The target is the B30.2/SPRY domain of cytolytic toxin-beta from Scorpaena plumieri.

Target sequence: SNPRIPPVETIQDQESYSGMTVSSPWKETAHPALHLSEGNKKAMSGKPQPSDNNPKRFDHYQQVLCNKGLSKRHYWEVEWCGYVRAGITYKGIQRKTFASECSLGHTDMSWVFDYYPKSGYHHIYNNKKVRVKVASPGFDRLGVYLDWPAGTLSFYMVTSTWVTHLHTFSIRFNEAVYPAFLIGHGQKNANGQIKLKGE

Starting binder sequence: MEALDNFEESYIKFDMFLTRVLESGKGDKKIVKEAYKIMKKAYEEAKKELEKEKNGKDGKEYLKIFKDVEKDMKEREKEYKKYFN

This is the structural model for those sequences.
Amino acid sequence: SNPRIPPVETIQDQESYSGMTVSSPWKETAHPALHLSEGNKKAMSGKPQPSDNNPKRFDHYQQVLCNKGLSKRHYWEVEWCGYVRAGITYKGIQRKTFASECSLGHTDMSWVFDYYPKSGYHHIYNNKKVRVKVASPGFDRLGVYLDWPAGTLSFYMVTSTWVTHLHTFSIRFNEAVYPAFLIGHGQKNANGQIKLKGE
Amino acid sequence: MEALDNFEESYIKFDMFLTRVLESGKGDKKIVKEAYKIMKKAYEEAKKELEKEKNGKDGKEYLKIFKDVEKDMKEREKEYKKYFN
């Protein structure tokens, strides 16, 4: 196999159904402009809907957490388009202001990979944004592998024929982490959408 | 270049908040004004730092990114001023 591509077999282990599956976006955390569909597996930016005064809900950044905390080995794939930021966060990320403490990638509680049409692909942790050069034209499927016991979070470009490593964070985890997304909204080419793949 | 990354991120936030207000007429106008101020400060810092680094090894790449973001900022700034003035 190509040395630049990790073995797919280690990602495909039959640690099935309970340890390797990401559940779904957690409706109570979703910003009011995020519209969930397809059994809460799909999220897209739209017109804000009336929302409750839920303390878990993001009020300003168009973000959502998934509903299951992870502390084992987990792999999930995200179909994405437009401006999207994807990764993990501790549950305690702030929800209610426009401050950086609420923004994925801009706290020491969150680790993400994103795409922005003007400047491309980046990995982001604690306000440090680092551009990642990606050789393939516009891929639309991101693979995410969490190895909580080993302290790593890895991102992959996934195509029909190849899986290409993009970046790995080394992290000293001290609590369960939640898959999380920012789904962008802005001028032309900024509106984002995601769909979680798998069970 | 950290100053350029800061400028770009602040522009992204400004564009997002402004777009929400322009589309709905609702949204937090005070947040948009704050995001604008933060972006303009980051813009001036990036411009200053870029002048020092434009002839370095990565200077042409930095300049291209800066000019692309600057163009978008100036277009959106016109809409911001029209709406908030």
């Amino acid at each position: 196999s190509n040395p630049r591509i990790p073995p797919v077999e280690t990602i495909q282990d039959q640690e099935s159904y309970s340890g390797m599956t990401v559940s779904s976006p957690w409706k109570e955390t979703a910003h009011p402009a995020l519209h969930l569909s397809e059994g809460n597996k799909k999220a897209m930016s739209g017109k804000p809907q009336p929302s409750d005064n839920n303390p878990k809900r993001f009020d300003h950044y168009q973000q959502v957490l998934c509903n299951k905390g992870l502390s084992k080995r987990h792999y999930w794939e995200v179909e994405w388009c437009g401006y999207v930021r994807a990764g993990i966060t501790y549950k305690g990320i702030q929800r209610k202001t426009f401050a950086s403490e609420c923004s994925l990638g801009h706290t020491d509680m969150s680790w993400v990979f994103d795409y922005y049409p003007k400047s491309g692909y980046h990995h982001i942790y604690n306000n440090k944004k680092v551009r990642v050069k990606v050789a393939s034209p516009g891929f639309d499927r991101l693979g995410v592998y969490l190895d909580w016991p080993a302290g790593t979070l890895s991102f992959y470009m996934v195509t029909s024929t190849w899986v290409t490593h993009l970046h790995t964070f080394s992290i000293r985890f001290n609590e369960a982490v939640y898959p999380a997304f920012l789904i962008g909204h802005g001028q032309k080419n900024a509106n984002g959408q995601i769909k979680l793949k798998g069970e | 270049m950290e100053a350029l990354d800061n400028f770009e991120e602040s522009y992204i936030k400004f564009d997002m908040f402004l777009t929400r207000v322009l589309e709905s007429g609702k949204g937090d106008k005070k947040i948009v004004k704050e995001a604008y101020k933060i972006m303009k400060k980051a813009y001036e810092e990036a411009k200053k730092e870029l002048e020092k680094e434009k002839n370095g090894k990565d200077g042409k790449e930095y300049l291209k990114i800066f000019k692309d973001v600057e163009k978008d900022m100036k277009e959106r700034e016109k809409e911001y001023k029209k709406y908030f003035n």

Nothing here is measured in a lab: every structure and every outcome is a computed prediction.

Is binding preserved, improved or reduced when the binder's isoleucine 12 goes to tryptophan, methionine 16 to asparagine and glutamate 23 to asparagine? Reduced, by prediction. All three sit on the first helix and keep their target partners: Trp12 lies against Tyr83 and Tyr116, Asn16 adds a hydrogen bond to the backbone of His185, and Asn23 still bonds to His185 but stops resting against it. Binder Glu8 also loses its salt bridge to target Lys129. No single mutation can be blamed, and the starting design remains our reference.

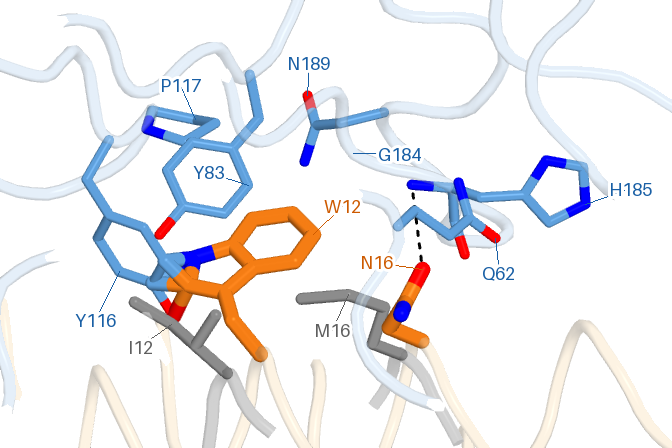
Isoleucine 12 to tryptophan and methionine 16 to asparagine, with old side chains gray, new ones orange, and target residues, including Tyr83, Tyr116 and His185, blue. In every panel, a dashed line is a polar contact in that particular model; only those that persist from model to model count as bonds in the text.

Should we prioritize a mutant with methionine 16 to histidine, isoleucine 31 to tyrosine and glutamate 79 to histidine? No particular reason; predicted binding is about the same. His16 reaches target Gln62 and bonds to the backbone of His185. On the second helix, Tyr31 keeps target Phe98 but loses His60, and on the third, His79 gives up a hydrogen bond to target Gln187. Gains and losses may cancel, and the reference stands.

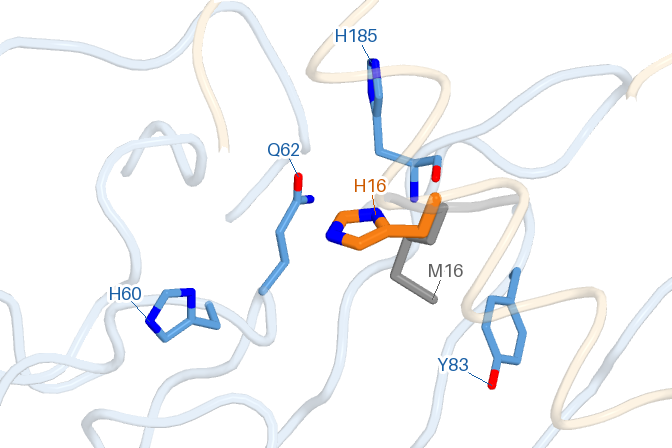
Methionine 16 to histidine, with target His60, Gln62, Tyr83 and His185.

How would you rate arginine 20 to phenylalanine for affinity: positive, negative or null? Positive, most likely, and the predicted gain is large. Arg20, on the first helix, touches only Pro48 of the target, whereas Phe20 also lies against His31 and Pro32. Binder Glu23 and Ser24 now meet that same Pro48. Proline and histidine rings offer good surfaces for an aromatic side chain, which probably fits this patch better than a flexible, charged one. This mutant becomes the reference.

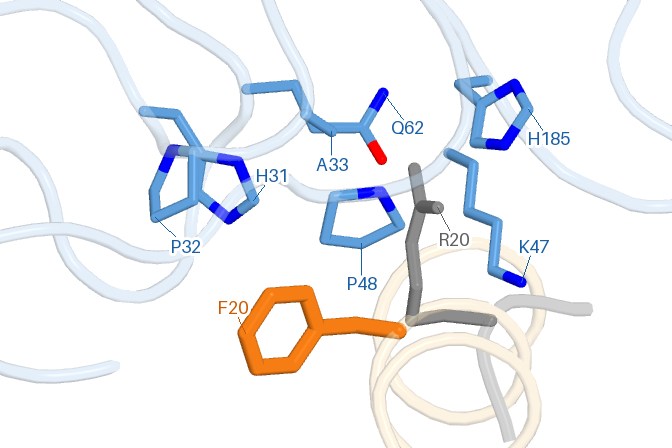
Arginine 20 to phenylalanine, with target His31, Pro32 and Pro48.

Does glutamate 23 to tyrosine compromise binding? Yes, predicted binding suffers badly. The tyrosine still touches target Lys47, Pro48 and His185, but the hydrogen bond to His185 disappears. Along the helix, binder Asp15 and Thr19 lose contact with target Gly186, and Asp15 loses its bond to the backbone of Gln187. The bulky ring may shift the helix against this loop, and new contacts elsewhere do not compensate. We keep Glu23.

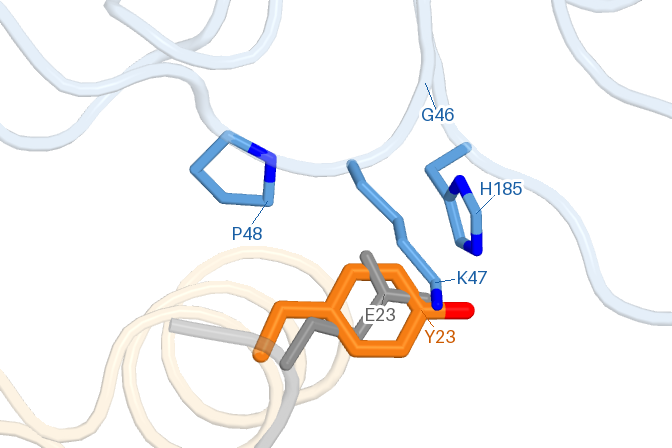
Glutamate 23 to tyrosine, with target Lys47, Pro48 and His185.

What is your call on threonine 19 to asparagine: keep, cut or indifferent? Indifferent; computed binding is flat. Thr19 touches target Gly186 and bonds to the backbone of Gln187, while Asn19 leans on His185 instead. Binder Asp15 and Glu23 also lose hydrogen bonds to this loop, so those bonds alone probably do not explain the cost of Tyr23. The reference is unchanged.

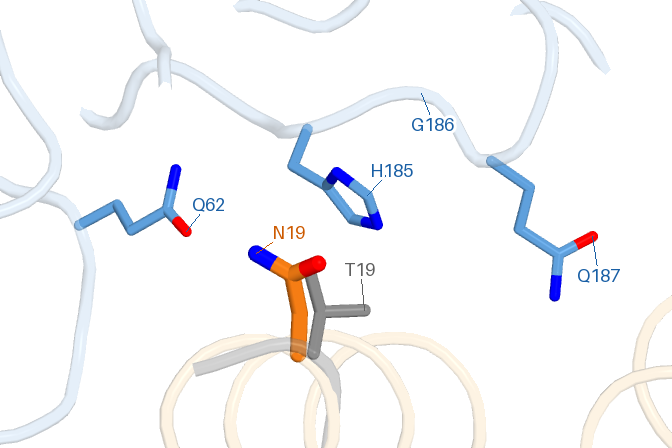
Threonine 19 to asparagine, with target His185, Gly186 and Gln187.

Is the mutant with aspartate 5 to asparagine, glutamate 9 to aspartate and isoleucine 31 to valine an improvement or a regression? Neither; it is predicted to bind on par with the reference, which stays. Early in the first helix, Asn5 trades a salt bridge with target Arg131 for a bond to the backbone of Lys129. The shorter Asp9 still pairs with target Lys129 but no longer reaches Arg85 or His106. Val31 keeps the isoleucine's partners.

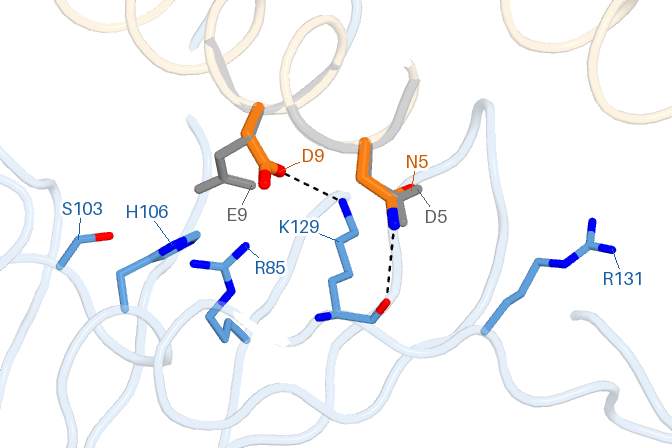
Glutamate 9 to aspartate and aspartate 5 to asparagine, with target Arg85, His106, Lys129 and Arg131.

Is binding preserved, improved or reduced after glutamate 9 to tyrosine, isoleucine 12 to serine and serine 24 to isoleucine? Sharply reduced, the prediction says. The binder cannot be placed reliably, so we know only the old contacts: Glu9 pairs with target Arg85 and Lys129, Ile12 lies against Tyr83 and Tyr116, and Ser24 touches Pro48. A small polar serine may cover those tyrosines poorly, but its effect is not isolated. Nothing carries forward.

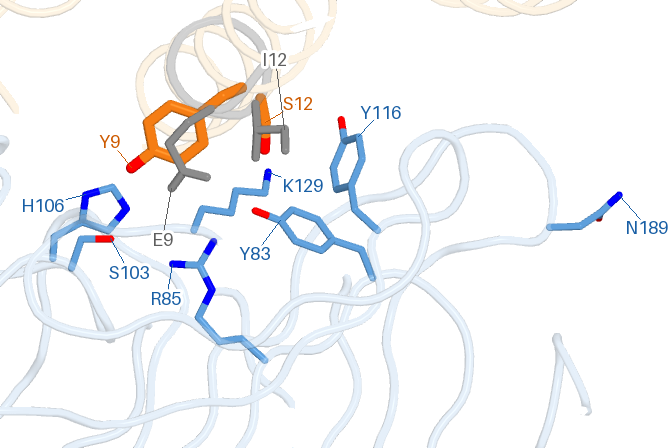
Glutamate 9 to tyrosine and isoleucine 12 to serine, with target Tyr83, Arg85, Tyr116 and Lys129.

Should we prioritize glutamate 9 to valine, glutamate 23 to serine and arginine 76 to histidine? No, set them aside; expected binding falls steeply. In the reference, Glu9 makes its salt bridges, Glu23 bonds to target His185, and Arg76, on the third helix, bonds to target Gln187. Shortening all three could weaken several parts of the interface together, though there is no trustworthy model of the complex to confirm it.

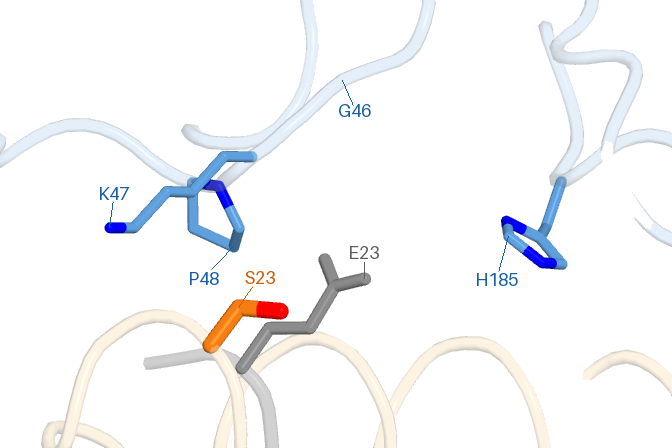
Glutamate 23 to serine, with target Lys47, Pro48 and His185.

Are isoleucine 12 to leucine, lysine 13 to tyrosine and phenylalanine 17 to valine together positive, negative or null for affinity? Negative, according to the prediction. Leu12 keeps target Tyr83 but loses Tyr116. Val17 makes no lasting contact where Phe17 meets target His60, Tyr61 and Phe98. Tyr13 spreads from Tyr61 across that aromatic patch, and binder Ala35 and Ile38 reach Phe98, but this rearranged packing seems a poor substitute. The reference holds.

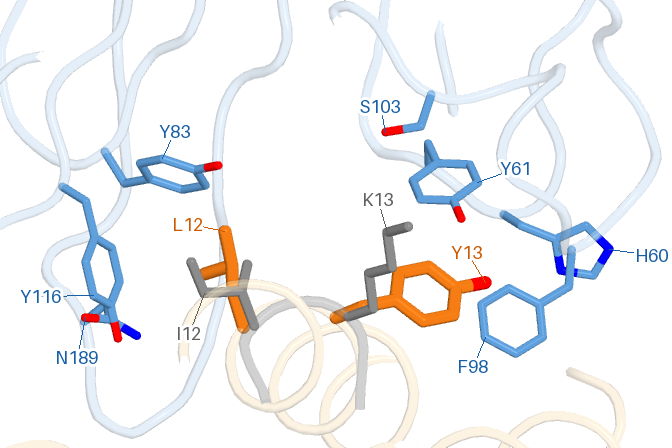
Lysine 13 to tyrosine and isoleucine 12 to leucine, with target Tyr61, Tyr83, Phe98 and Tyr116.

Do methionine 16 to tyrosine, threonine 19 to asparagine and isoleucine 31 to valine compromise binding? Yes, severely in the prediction, and no dependable bound arrangement emerges. We have seen Asn19 tolerated alone and Val31 tolerated in company. Suspicion therefore falls on Tyr16, whose rigid ring may not fit where methionine touches target Gln62, although a combined effect remains possible. We drop this mutant.

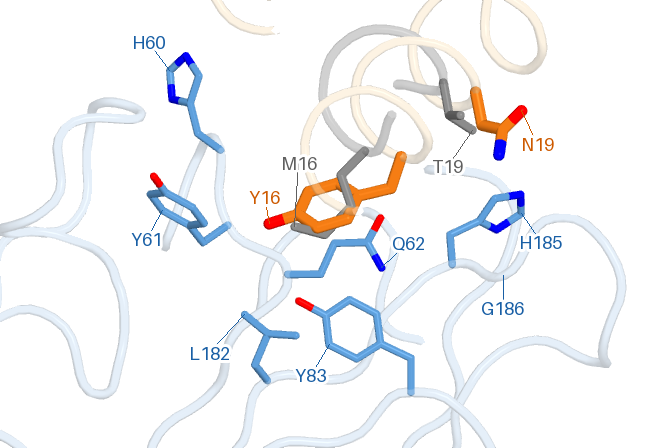
Methionine 16 to tyrosine and threonine 19 to asparagine, with target Gln62, Leu182, His185 and Gly186.

Keep, cut or indifferent: what do you say to glutamate 9 to glycine? Indifferent; modelled binding hardly moves, and the reference keeps Glu9. Glycine gives up the salt bridges to target Arg85 and Lys129 and the bond to His106. New hydrogen bonds, from binder Asp5 to target His122 and from binder Glu8 to the backbone of target Lys118, may compensate. Losing the contacts of Glu9 is thus unlikely, by itself, to explain the mutants carrying tyrosine or valine here.

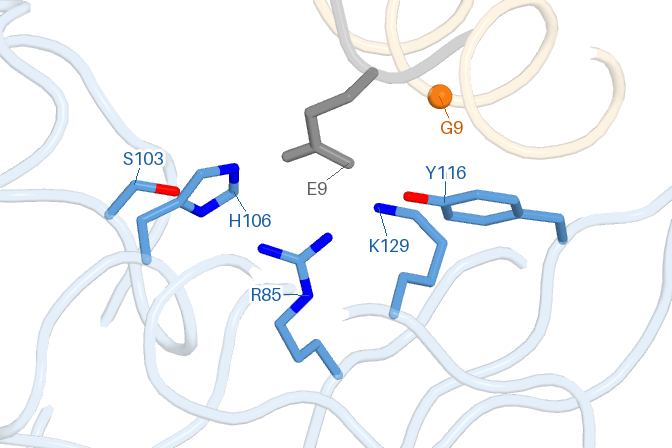
Glutamate 9 to glycine, with target Arg85, His106 and Lys129.

Is isoleucine 31 to valine, on its own, an improvement or a regression? Neither; computed binding matches the reference, which we retain. Valine is a carbon smaller yet still rests against target His60 and Phe98, so the extra bulk appears unnecessary. This strengthens our suspicion of Tyr16, since both its companions are tolerated singly.

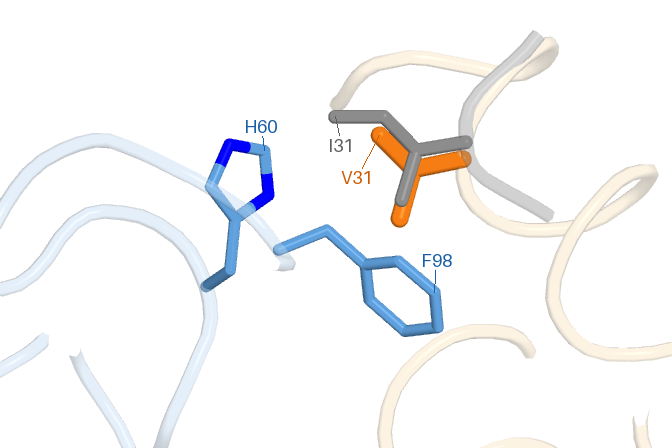
Isoleucine 31 to valine, with target His60 and Phe98.

Is binding preserved, improved or reduced following glutamate 8 to valine, lysine 13 to alanine and lysine 26 to arginine? Improved, by prediction. Val8 stays against target Tyr116 while giving up the glutamate's bonds to Ser119 and Lys129. Ala13 still touches target Tyr61, and position 26, in a binder loop, has no stable target contact either way. Binder Glu9 even ends up near the like charge of target Asp114, so the contacts do not explain the gain. Perhaps small nonpolar groups suit these tyrosines because they cost less to remove from water. All three mutations enter the reference, joining Phe20.

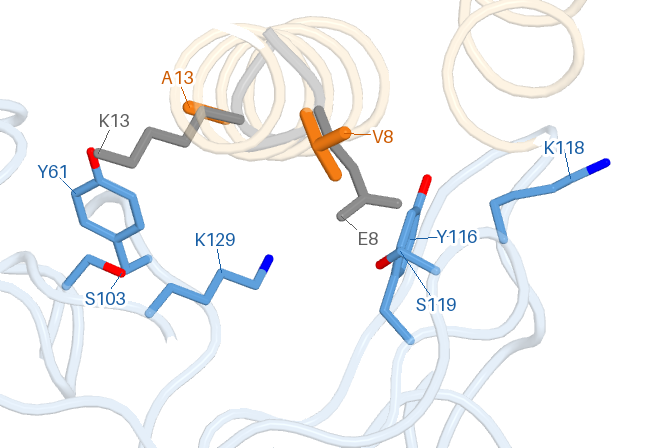
Glutamate 8 to valine and lysine 13 to alanine, with target Tyr61, Tyr116, Ser119 and Lys129.

Would you prioritize aspartate 5 to glutamate, glutamate 23 to histidine and glutamate 75 to isoleucine? Better to pass them over; predicted binding falls. Glu5 gains a salt bridge to target Lys129, but Ile75, on the third helix, forfeits one to Lys188. His23 keeps target Pro48 and loses His185, while binder Asp15 and Thr19 come away from target Gly186. The pattern recalls Tyr23 and suggests a looser hold on this loop, without singling out a culprit.

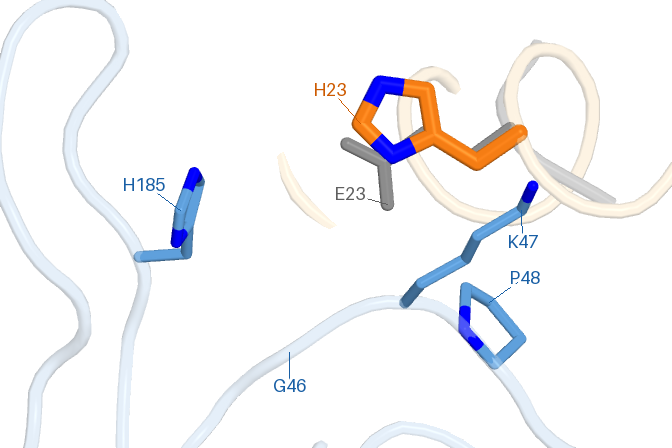
Glutamate 23 to histidine, with target Lys47, Pro48 and His185.

How do methionine 16 to threonine, glutamate 61 to tyrosine and aspartate 72 to tryptophan rate for affinity: positive, negative or null? Strongly negative in the prediction, so we keep the reference. There, Met16 nestles against target Tyr61, Gln62 and Leu182, while Glu61 and Asp72 on the third helix pair with target Arg131 and Lys118. The mutant's placement is too uncertain to read. Either the shorter side chain at 16 or the swap of acids for large rings could be responsible.

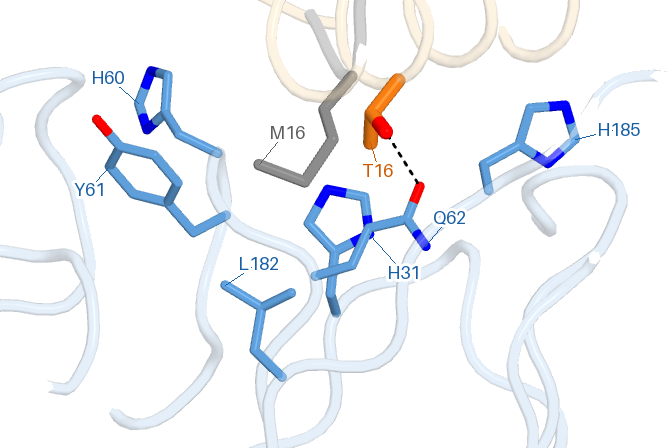
Methionine 16 to threonine, with target Tyr61, Gln62 and Leu182.

Does arginine 76 to histidine compromise binding? No, binding is predicted to stay intact. Arg76 bonds to target Gln187 and lies along Lys188, whereas histidine holds on to neither, and binder Asp15 slips off target Gly186 and Gln187. These contacts seem dispensable, which points toward positions 9 and 23, or the combination, in the earlier mutant containing His76. The reference keeps its arginine.

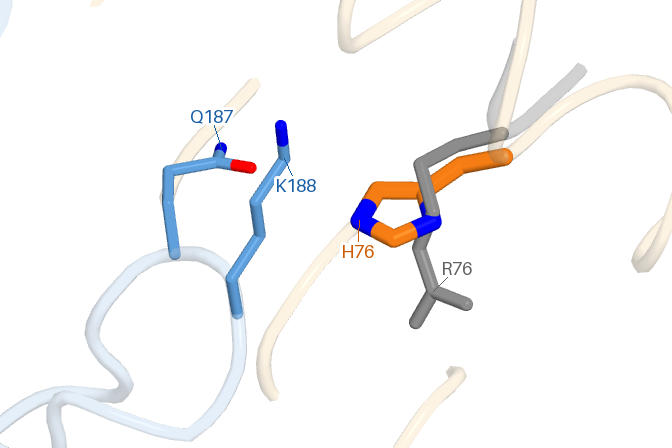
Arginine 76 to histidine, with target Gln187 and Lys188.

What is the call on aspartate 15 to histidine, threonine 19 to serine and serine 24 to alanine: keep, cut or indifferent? Indifferent; expected binding is level, and the reference stays. His15 exchanges hydrogen bonds with target Gln187 and Asn189 for one to the backbone of His185. Ser19 moves from target Gly186 to His185, Ala24 stays on Pro48, and binder Tyr11 picks up a bond to Gln187. This target loop apparently accepts different polar arrangements.

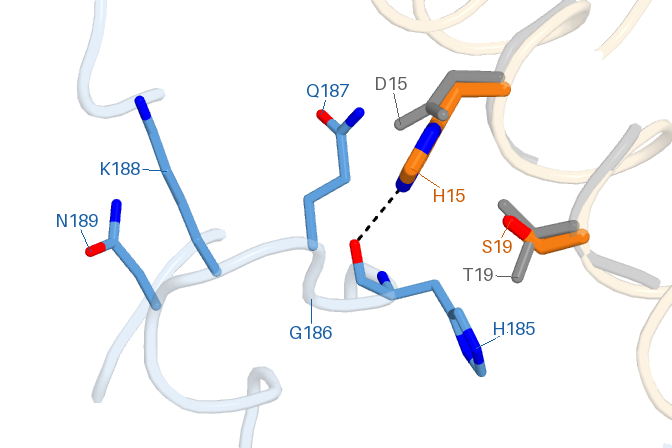
Aspartate 15 to histidine and threonine 19 to serine, with target His185, Gly186, Gln187 and Asn189.

Is the mutant with valine 8 to leucine, methionine 16 to tyrosine and isoleucine 65 to lysine an improvement or a regression? A large regression in predicted binding, with no reliable docking to inspect. In the reference, Val8 touches target Tyr116, and Ile65, on the third helix, touches target Ser119, so added bulk or charge there could hurt. Still, both mutants with Tyr16 fare very poorly, consistent with limited room beside target Tyr61, Gln62 and Leu182. We leave it behind.

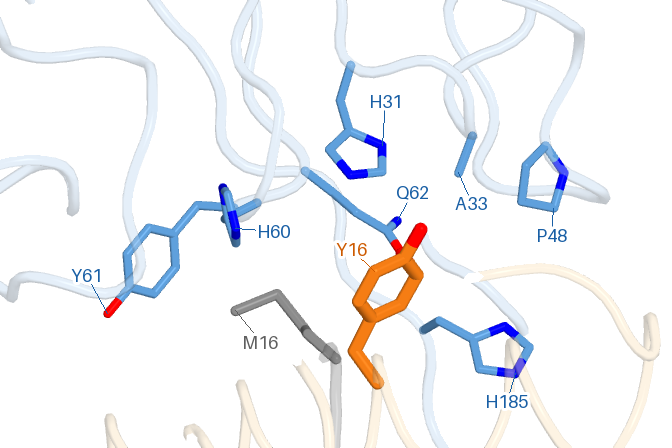
Methionine 16 to tyrosine, with target His60, Tyr61, Gln62 and His185.

The best design overall carries glutamate 8 to valine, lysine 13 to alanine, arginine 20 to phenylalanine and lysine 26 to arginine. It is predicted to bind far better than the starting design, with a confidently modelled interface.

Final binder sequence: MEALDNFVESYIAFDMFLTFVLESGRGDKKIVKEAYKIMKKAYEEAKKELEKEKNGKDGKEYLKIFKDVEKDMKEREKEYKKYFN

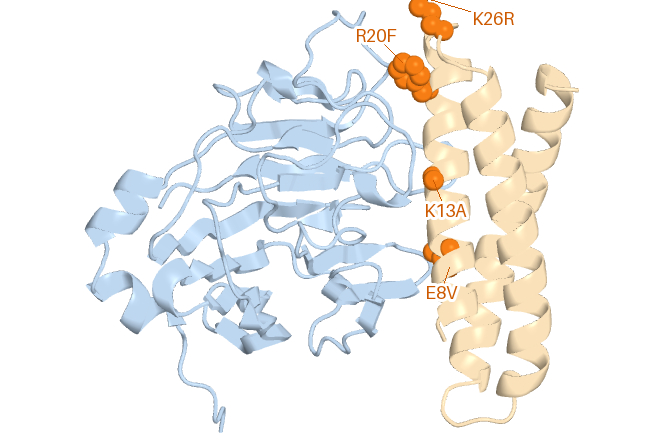
The whole final complex, with the target pale blue, the binder pale orange, and side chains that differ from the start as orange spheres.

So what does this target want from a binder? The predictions favor a first helix that lays nonpolar side chains against the target's rings. The clearest case is phenylalanine at binder position 20, against target His31, Pro32 and Pro48. On the weaker evidence of combined mutations, they favor isoleucine at 12 against Tyr83 and Tyr116, an aromatic ring at 17 against His60, Tyr61 and Phe98, and small nonpolar residues at 8 and 13. Flexible methionine suits position 16, with histidine tolerated in one combination.

Among the binder's polar positions, the predictions favor keeping glutamate at 23, beside target His185. The acids at 61, 72 and 75 may also help, though none is tested alone. There is more freedom at 5, 15, 19, 31 and 76, and position 9 accepts aspartate or glycine, so a modelled salt bridge is not always a needed one. The changes to avoid are tyrosine at 23, probably tyrosine at 16, and combinations that shrink the nonpolar side chains at 12, 16 or 17.